Student: A tyrosine sits amid the strands of this site on GldH, a gliding motility lipoprotein from Bacteroidota. Here is the target: MKKVVYVLFLFVSVSFAQDLKWDSSALINAEFIIDAVHTKDGVNYELSATGEAGPYGRVYLSYVFTNHNDSMESGEFTGFIWTQMEEEIIKGTTQGVYRKQGKVFKMYALDNLTNEKTYIVSGIADFVNKTLKFKASEVKE

And here is the starting minibinder, 67 residues long: SKAAREFFKKMESPGATVEDMIDGMIKVLEDLLKSVKDPEQKEIIKEFLKAARDRKKSLKEKGIIPN

Backbone model:
Amino acid sequence: MKKVVYVLFLFVSVSFAQDLKWDSSALINAEFIIDAVHTKDGVNYELSATGEAGPYGRVYLSYVFTNHNDSMESGEFTGFIWTQMEEEIIKGTTQGVYRKQGKVFKMYALDNLTNEKTYIVSGIADFVNKTLKFKASEVKE
Amino acid sequence: SKAAREFFKKMESPGATVEDMIDGMIKVLEDLLKSVKDPEQKEIIKEFLKAARDRKKSLKEKGIIPN
Repeated sequence: MKKVVYVLFLFVSVSFAQDLKWDSSALINAEFIIDAVHTKDGVNYELSATGEAGPYGRVYLSYVFTNHNDSMESGEFTGFIWTQMEEEIIKGTTQGVYRKQGKVFKMYALDNLTNEKTYIVSGIADFVNKTLKFKASEVKE
Repeated sequence: SKAAREFFKKMESPGATVEDMIDGMIKVLEDLLKSVKDPEQKEIIKEFLKAARDRKKSLKEKGIIPN
């Protein structure tokens, strides 16, 4: 009985270490509400969203998800992001991939901004609740 | 990085393909993995690499990019 409980504690400890990594405050956290999704061809899905992205404030994004004639289990996406902070406008491009993970989609991207910053992005698209939640880490030279 | 700058420039060109995008992302991420020290960022880069490589395999199997 003691040995079984000991083994369970070790397994749980490993799980906590990986989950805690996701909660690090070193990344920019961004949360978006999906405004609309539409498609003309069932292959390219156009998504617009508005959200908050830490130091960038309110951000607007426009993504196109491409799924080549299947159930959207995985695919690629590209898009544009922009924000206006008073008189300053910052724009960017997004290149990424996605994979369905249960009821949500796991997303990864490279963002390139006009303020000369580049980001690695990971996140979750939840179409059931109409949210996108991202973590972004700056790539420095 | 030089790889990232070249990737973004390529993706802005009117001839860029999905193969260019996937291959370019993989190259950028491989280069970043060599220099990034933060464990949390390394893990995100590894996950991104796995997703990109899996997508490349899927695109090859579907005949969208060449084998």

How do they meet?

Tutor: That tyrosine is the target's Tyr108, and the binder's third helix covers it with Glu47, Phe48 and Ala51. The first two helices lie against target Gln95 and Leu110, among others. Every structure and outcome here is computed by comparing predicted interfaces, and none is measured.

Student: Is the binder edit Glu47Ile predicted to weaken or strengthen the grip?

Tutor: To weaken it greatly, so the starting design remains the running best. Glu47 lies against target Tyr108 and hydrogen bonds to it. Isoleucine cannot make that bond and finds no stable partner, and the binder docks differently. The polar contact probably helps position the third helix.

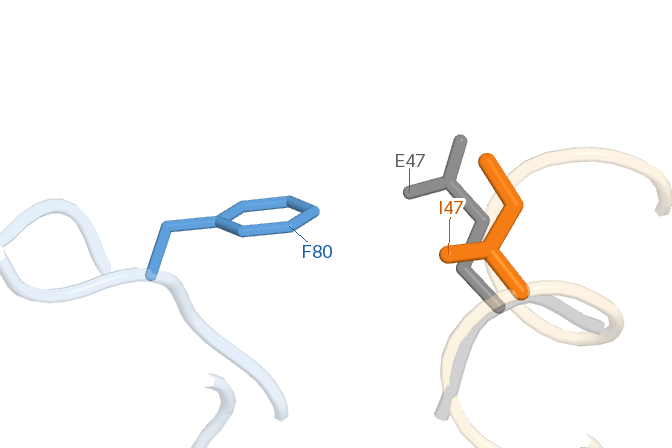
Glu47Ile with target Phe80, showing the old side chain in gray, the new one in orange and the target in blue. Throughout, dashed lines are the polar contacts of just the one model drawn; the text counts only contacts that most of the models share.

Student: Compared with the running best, does Ile44Met improve predicted binding?

Tutor: Yes, and this mutant becomes the running best. Ile44, on the third helix, only grazes target Tyr108, Ile120 and Ser122, whereas methionine settles against Ile120, Val121 and Ser137. Its longer, flexible chain seems to reach a surface that branched isoleucine falls short of. Binder Gln41 also gains a hydrogen bond to the backbone of target Glu138.

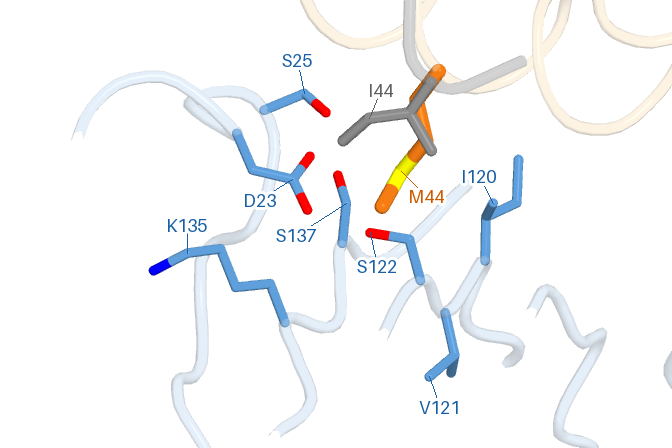
Ile44Met with target Ile120, Val121, Ser122 and Ser137.

Student: Is Met25Ser expected to keep, gain or lose binding?

Tutor: Likely to lose a great deal, so the running best stands. Met25, on the second helix, rests against target Gln95 and Gly96. Serine reaches only Gln95, and the binder takes a different pose. Glycine leaves room above a strand, and losing the bulk that covers it may unsettle this design.

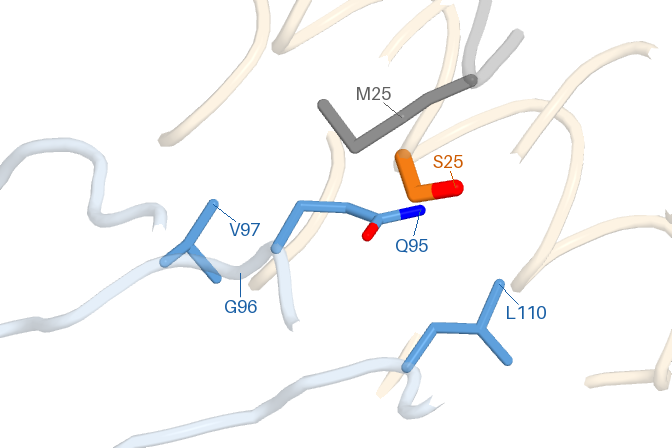
Met25Ser with target Gln95, Gly96, Val97 and Leu110.

Student: Is Lys62Arg predicted to bind less well than the running best?

Tutor: Yes, far less well, and it is dropped. Lys62, late in the third helix, forms a salt bridge with target Asp70. In the mutant's rearranged complex, arginine pairs with target Glu141 and hydrogen bonds to Thr118. Keeping the charge does not guarantee keeping the partner.

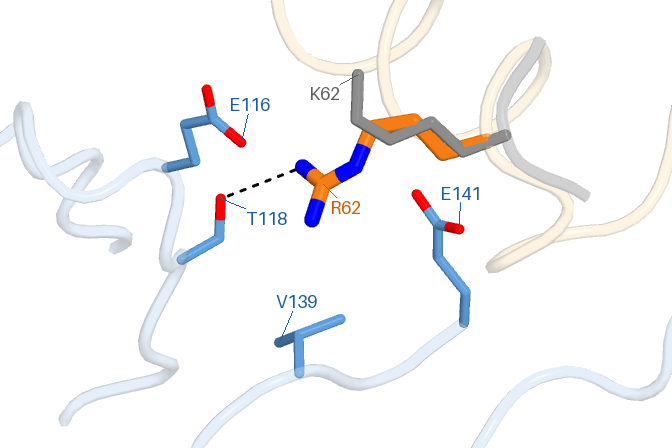
Lys62Arg with target Glu116, Thr118, Val139 and Glu141.

Student: Does Leu59Lys weaken or strengthen the modelled grip?

Tutor: It weakens it sharply, so leucine stays. Leu59, on the third helix, just brushes target His68 and Glu76, and lysine holds no lasting contact. The binder shifts, and its Met21 and Met25 lose target Gly96 and Gln95 respectively. Leucine's faint contacts do not explain so large an effect.

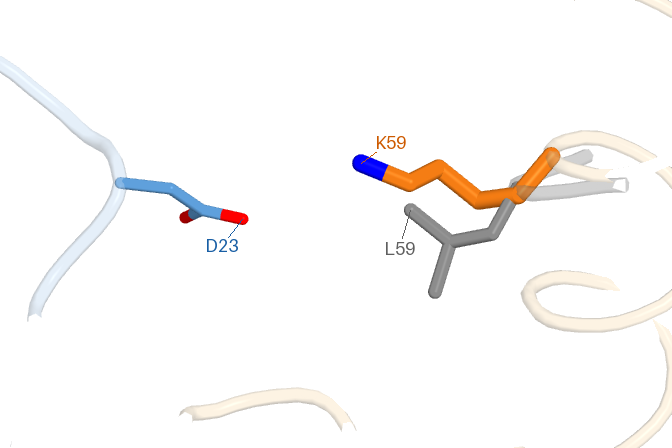
Leu59Lys with target Asp23.

Student: Do Met25Ser, Ala51Val and Ala52Leu together improve predicted binding?

Tutor: Yes, and all three enter the running best. On the third helix, Val51 adds target Val97 and Arg99 to alanine's contact with Tyr108, while Leu52 presses on target Val97, which alanine hardly reaches. The pose shifts, and Ser25 gives up target Gln95 and Gly96, merely skimming Leu110. Since Met25Ser alone fares badly, the larger hydrophobic side chains plausibly make up for the lost bulk, though neither can be credited separately.

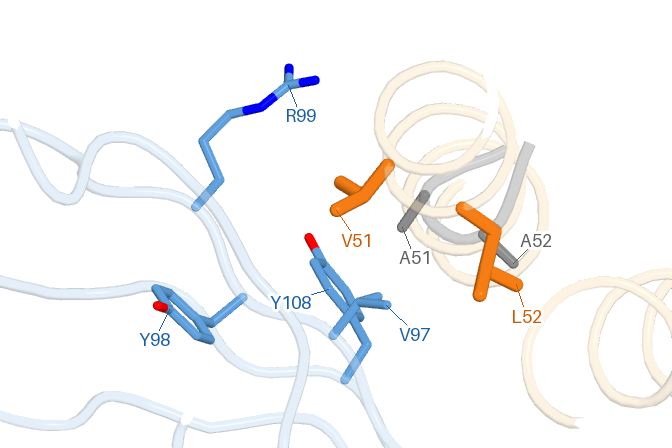
Ala51Val and Ala52Leu with target Val97, Tyr98, Arg99 and Tyr108.

Student: Is a mutant with Met21Ala, Leu32Tyr and Arg55Gln expected to keep, gain or lose binding?

Tutor: Likely to lose heavily, so none is kept. On the second helix, Ala21 surrenders most of methionine's contact with target Glu76 and Gln95. Tyr32 touches target Ile120 and Val139, where leucine meets Leu20, Lys21, Trp22 and Val139. On the third helix, Gln55 replaces a salt bridge to target Glu76 with a hydrogen bond. The binder shifts, and this mutant alone cannot apportion the blame.

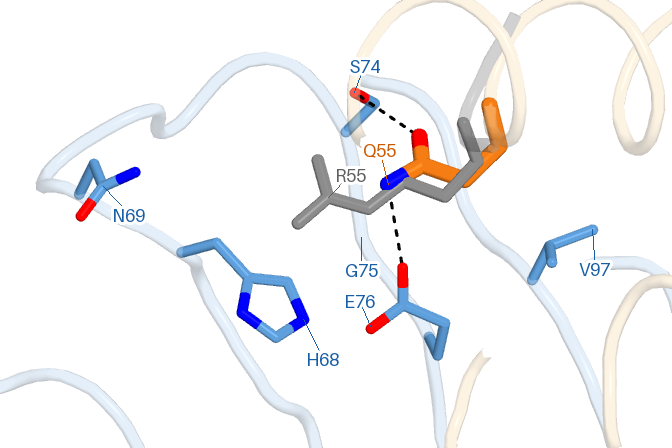
Arg55Gln with target Ser74, Gly75 and Glu76.

Student: Is Met44Ile with Arg55Gln predicted to bind less well than the running best?

Tutor: No, about as well, and the running best is unchanged. Ile44 loses target Trp22 and loosens against Tyr108, Ile120 and Ser122, while binder Ile45 picks up Ile120. Gln55 hydrogen bonds to target Ser74 and Glu76. The salt bridge thus appears dispensable here, which points toward Met21Ala or Leu32Tyr in the previous mutant.

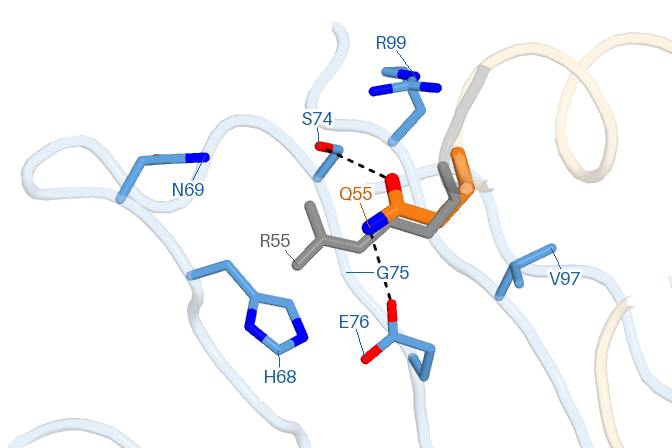
Arg55Gln with target Ser74, Gly75, Glu76 and Arg99.

Student: Does Phe8Ile weaken or strengthen the predicted grip?

Tutor: It weakens it severely and is discarded. From the first helix, Phe8 spreads across target Leu110, Asp111, Asn112 and Thr118. With isoleucine, the binder cannot be placed reliably at all. A broad, flat ring probably covers this patch in a way that a short, branched chain cannot.

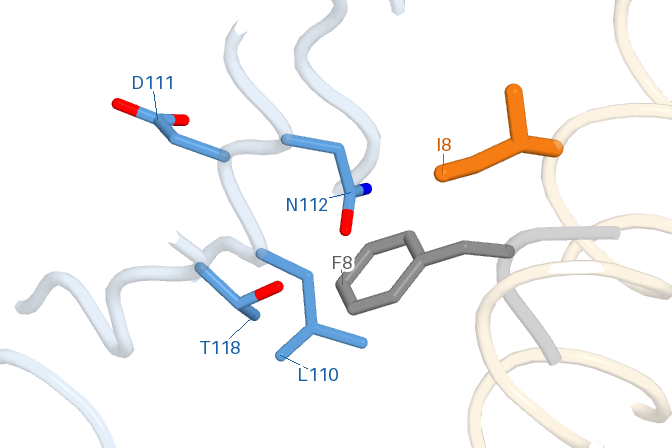
Phe8Ile with target Leu110, Asp111, Asn112 and Thr118.

Student: Against the running best, does Ile45Met improve computed binding?

Tutor: No, it is on a par, and isoleucine stays. This third-helix position trades target Trp22 for Ile120, one hydrophobic partner for another. Binder Ser1 and Leu32 also let go of target Leu20, suggesting that those contacts contribute little.

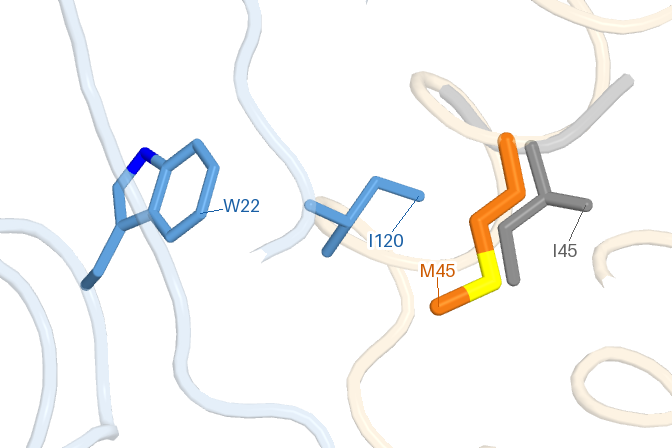
Ile45Met with target Trp22 and Ile120.

Student: With Leu32Val, Gln41Glu and Val51Ala, should I expect binding to be kept, gained or lost?

Tutor: Likely kept, with no change of running best. Val32 leaves target Leu20, Lys21 and Trp22 for Ile120, retaining Val139. Glu41, on the third helix, leaves target Trp22 and hydrogen bonds to Ser137. Ala51 keeps target Tyr108 but loses Val97 and Arg99. Gains and losses may cancel, or each may be small.

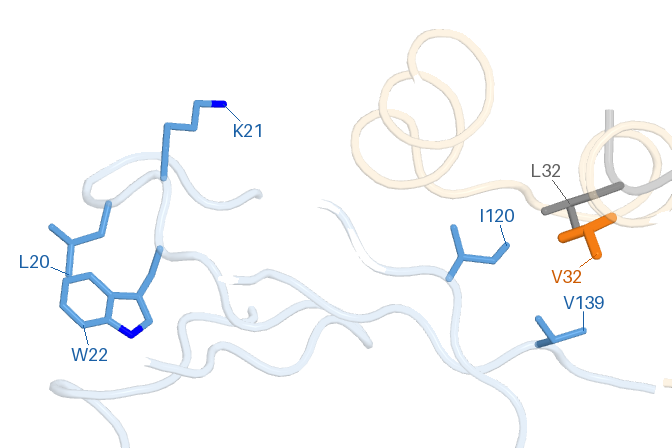
Leu32Val with target Leu20, Lys21, Trp22, Ile120 and Val139.

Student: Is Ser35Lys modelled as binding less well than the running best?

Tutor: No, about equally well, so serine remains. Ser35, on the second helix, hydrogen bonds to the backbone of target Leu20, whereas lysine has no consistent partner. That bond appears to matter little, perhaps because water can readily replace it.

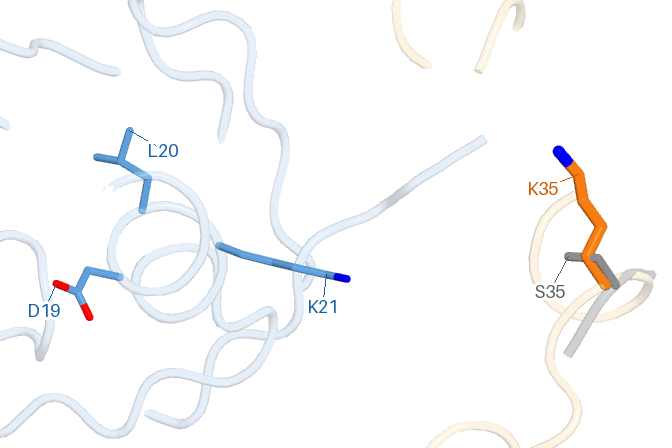
Ser35Lys with target Asp19, Leu20 and Lys21.

Student: Do Met44Ile and Glu47Phe weaken or strengthen the predicted grip?

Tutor: They weaken it greatly, and neither is adopted. Ile44 loses methionine's contacts, and Phe47 lies on target Phe80 and Thr93 in a different docking, without glutamate's hydrogen bond to Tyr108. Met44Ile is tolerated alongside Arg55Gln, while Glu47Ile is damaging alone, so losing the glutamate is the likelier cause.

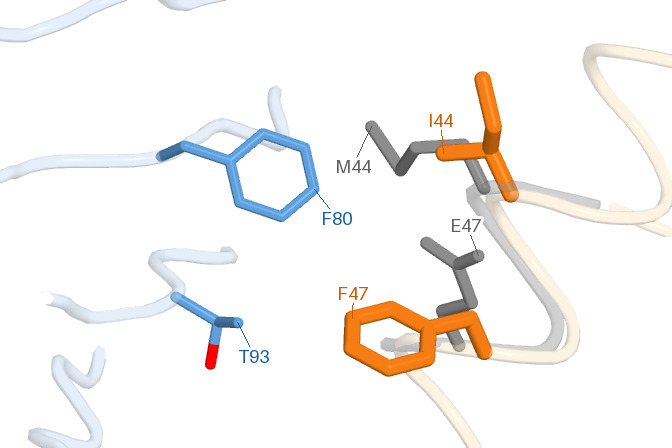
Met44Ile and Glu47Phe with target Phe80 and Thr93.

Student: Does combining Phe8Tyr, Met44Arg and Phe48Met improve predicted binding?

Tutor: No, it declines steeply, and the running best holds. Phe48 ordinarily nestles among target Val97, Tyr108, Ala109, Leu110 and Ile120. In the new pose, Met48 meets target Glu76, Thr78 and Gln95. Tyr8 leaves the target's Leu110 patch for Tyr98, Arg99 and Tyr108, and Arg44 moves from around target Ile120 to Asn44 and Val64. Three hydrophobic contacts change at once, so no single cause stands out.

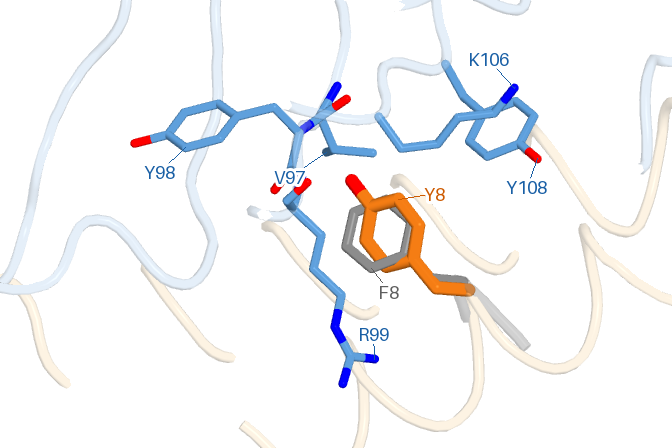
Phe8Tyr with target Tyr98, Arg99 and Tyr108.

Student: Is a mutant with Asp31Phe, Phe48Tyr and Leu52His expected to bind less well than the running best?

Tutor: Yes, far less well, and it is set aside. Replacing Asp31 on the second helix removes a negative charge near target Asp19, which might seem helpful. But the other edits bring polar groups to positions facing target Val97, where burying them could be costly. No trustworthy pose emerges, so that remains an inference from the old contacts.

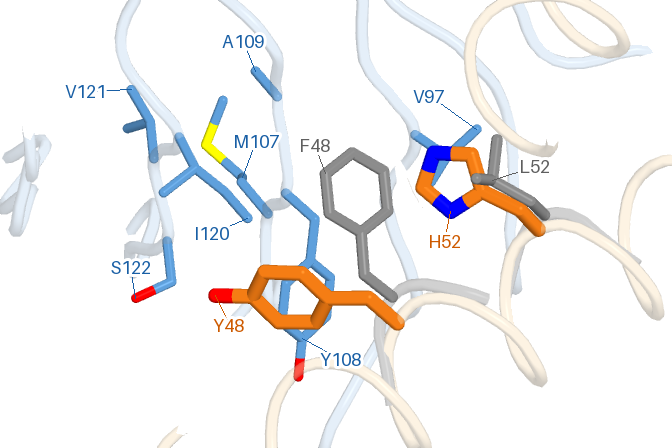
Phe48Tyr and Leu52His, overlaid on the earlier design's pose, with target Val97, Tyr108, Ala109 and Ile120.

Student: Is Phe48Ser with Val51Ala expected to keep, gain or lose binding?

Tutor: Likely to lose much of it, so both are dropped. Both positions leave target Val97 and Tyr108 as the binder reorients, with Ser48 grazing target Thr93 and Gln95 and Ala51 finding no steady partner. Val51Ala is tolerated in an earlier combination, so the missing ring is the stronger suspect.

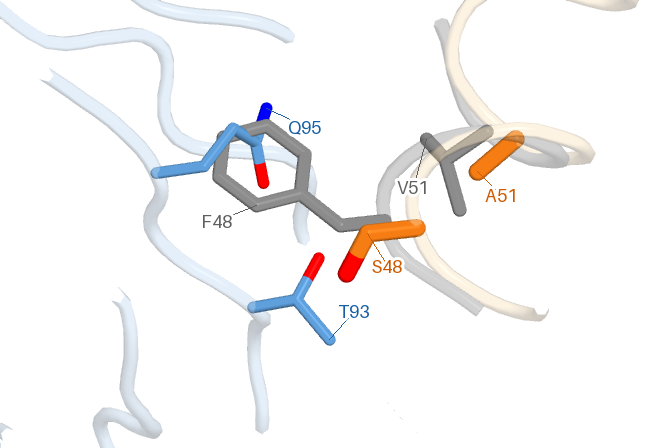
Phe48Ser and Val51Ala with target Thr93 and Gln95.

Student: With Leu29Arg, Leu32Glu and Phe48Leu, is the binder predicted to bind less well?

Tutor: Yes, by a wide margin, and none carries forward. Leu29, on the second helix, lightly touches target Leu110 and Ile120, but arginine lands on Thr78 in a different pose. Glu32 leaves the target's Trp22 region and ends up near the like charge of Glu76. Leu48 abandons the hydrophobic patch for target Thr78, Thr93 and Gln95. Adding two charges and removing a ring probably spoils a nonpolar face.

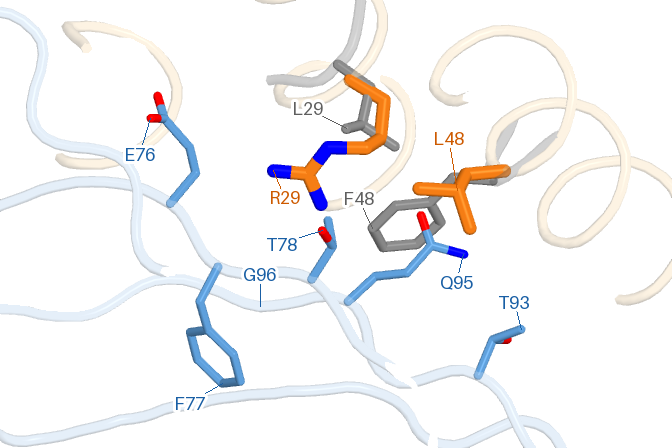
Phe48Leu and Leu29Arg with target Glu76, Thr78, Thr93 and Gln95.

Student: Do Leu32Val and Arg55His weaken or strengthen the modelled grip?

Tutor: They strengthen it, and both join the running best. His55 exchanges arginine's salt bridge for hydrogen bonds to target Ser74 and Glu76, and lies against both as well as Gly75. Val32 trades leucine's partners for target Ile120, where binder Leu29 and Ile45 now also settle. A compact polar ring and tighter hydrophobic clustering may both help, but neither edit is tested alone.

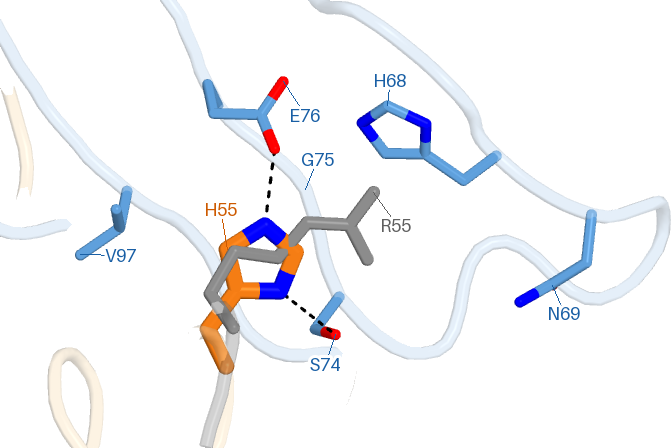
Arg55His with target His68, Ser74, Gly75 and Glu76.

Student: Which design is best overall?

Tutor: The one carrying Met25Ser, Leu32Val, Ile44Met, Ala51Val, Ala52Leu and Arg55His. Its interface is confidently modelled, and it is predicted to bind far better than the start: SKAAREFFKKMESPGATVEDMIDGSIKVLEDVLKSVKDPEQKEMIKEFLKVLRDHKKSLKEKGIIPN

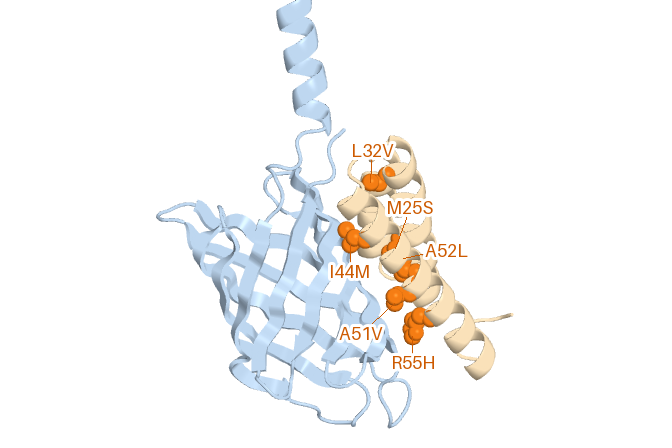
The whole final complex, with the target pale blue, the binder pale orange and side chains that differ from the start as orange spheres.

Student: What does this target want from a binder?

Tutor: The predictions favor two phenylalanines: binder Phe8 over target Leu110 and Thr118, and binder Phe48 amid target Val97, Tyr108 and Ile120, although Phe48 is only ever changed in combinations. Around them, they favor hydrophobic side chains with enough reach, such as Met44 toward target Ile120, and Val51 with Leu52 toward target Val97.

They also favor hydrogen bonding from binder Glu47 to target Tyr108, and from position 55 to target Ser74 and Glu76, where histidine serves and a salt bridge seems optional. Binder positions 35 and 45 allow some latitude.

They disfavor removing either phenylalanine ring, making position 47 hydrophobic, adding charge to the nonpolar face, or shrinking Met25 without added bulk elsewhere. Even at the margins, they favor keeping binder Leu59 over lysine and Lys62 over arginine.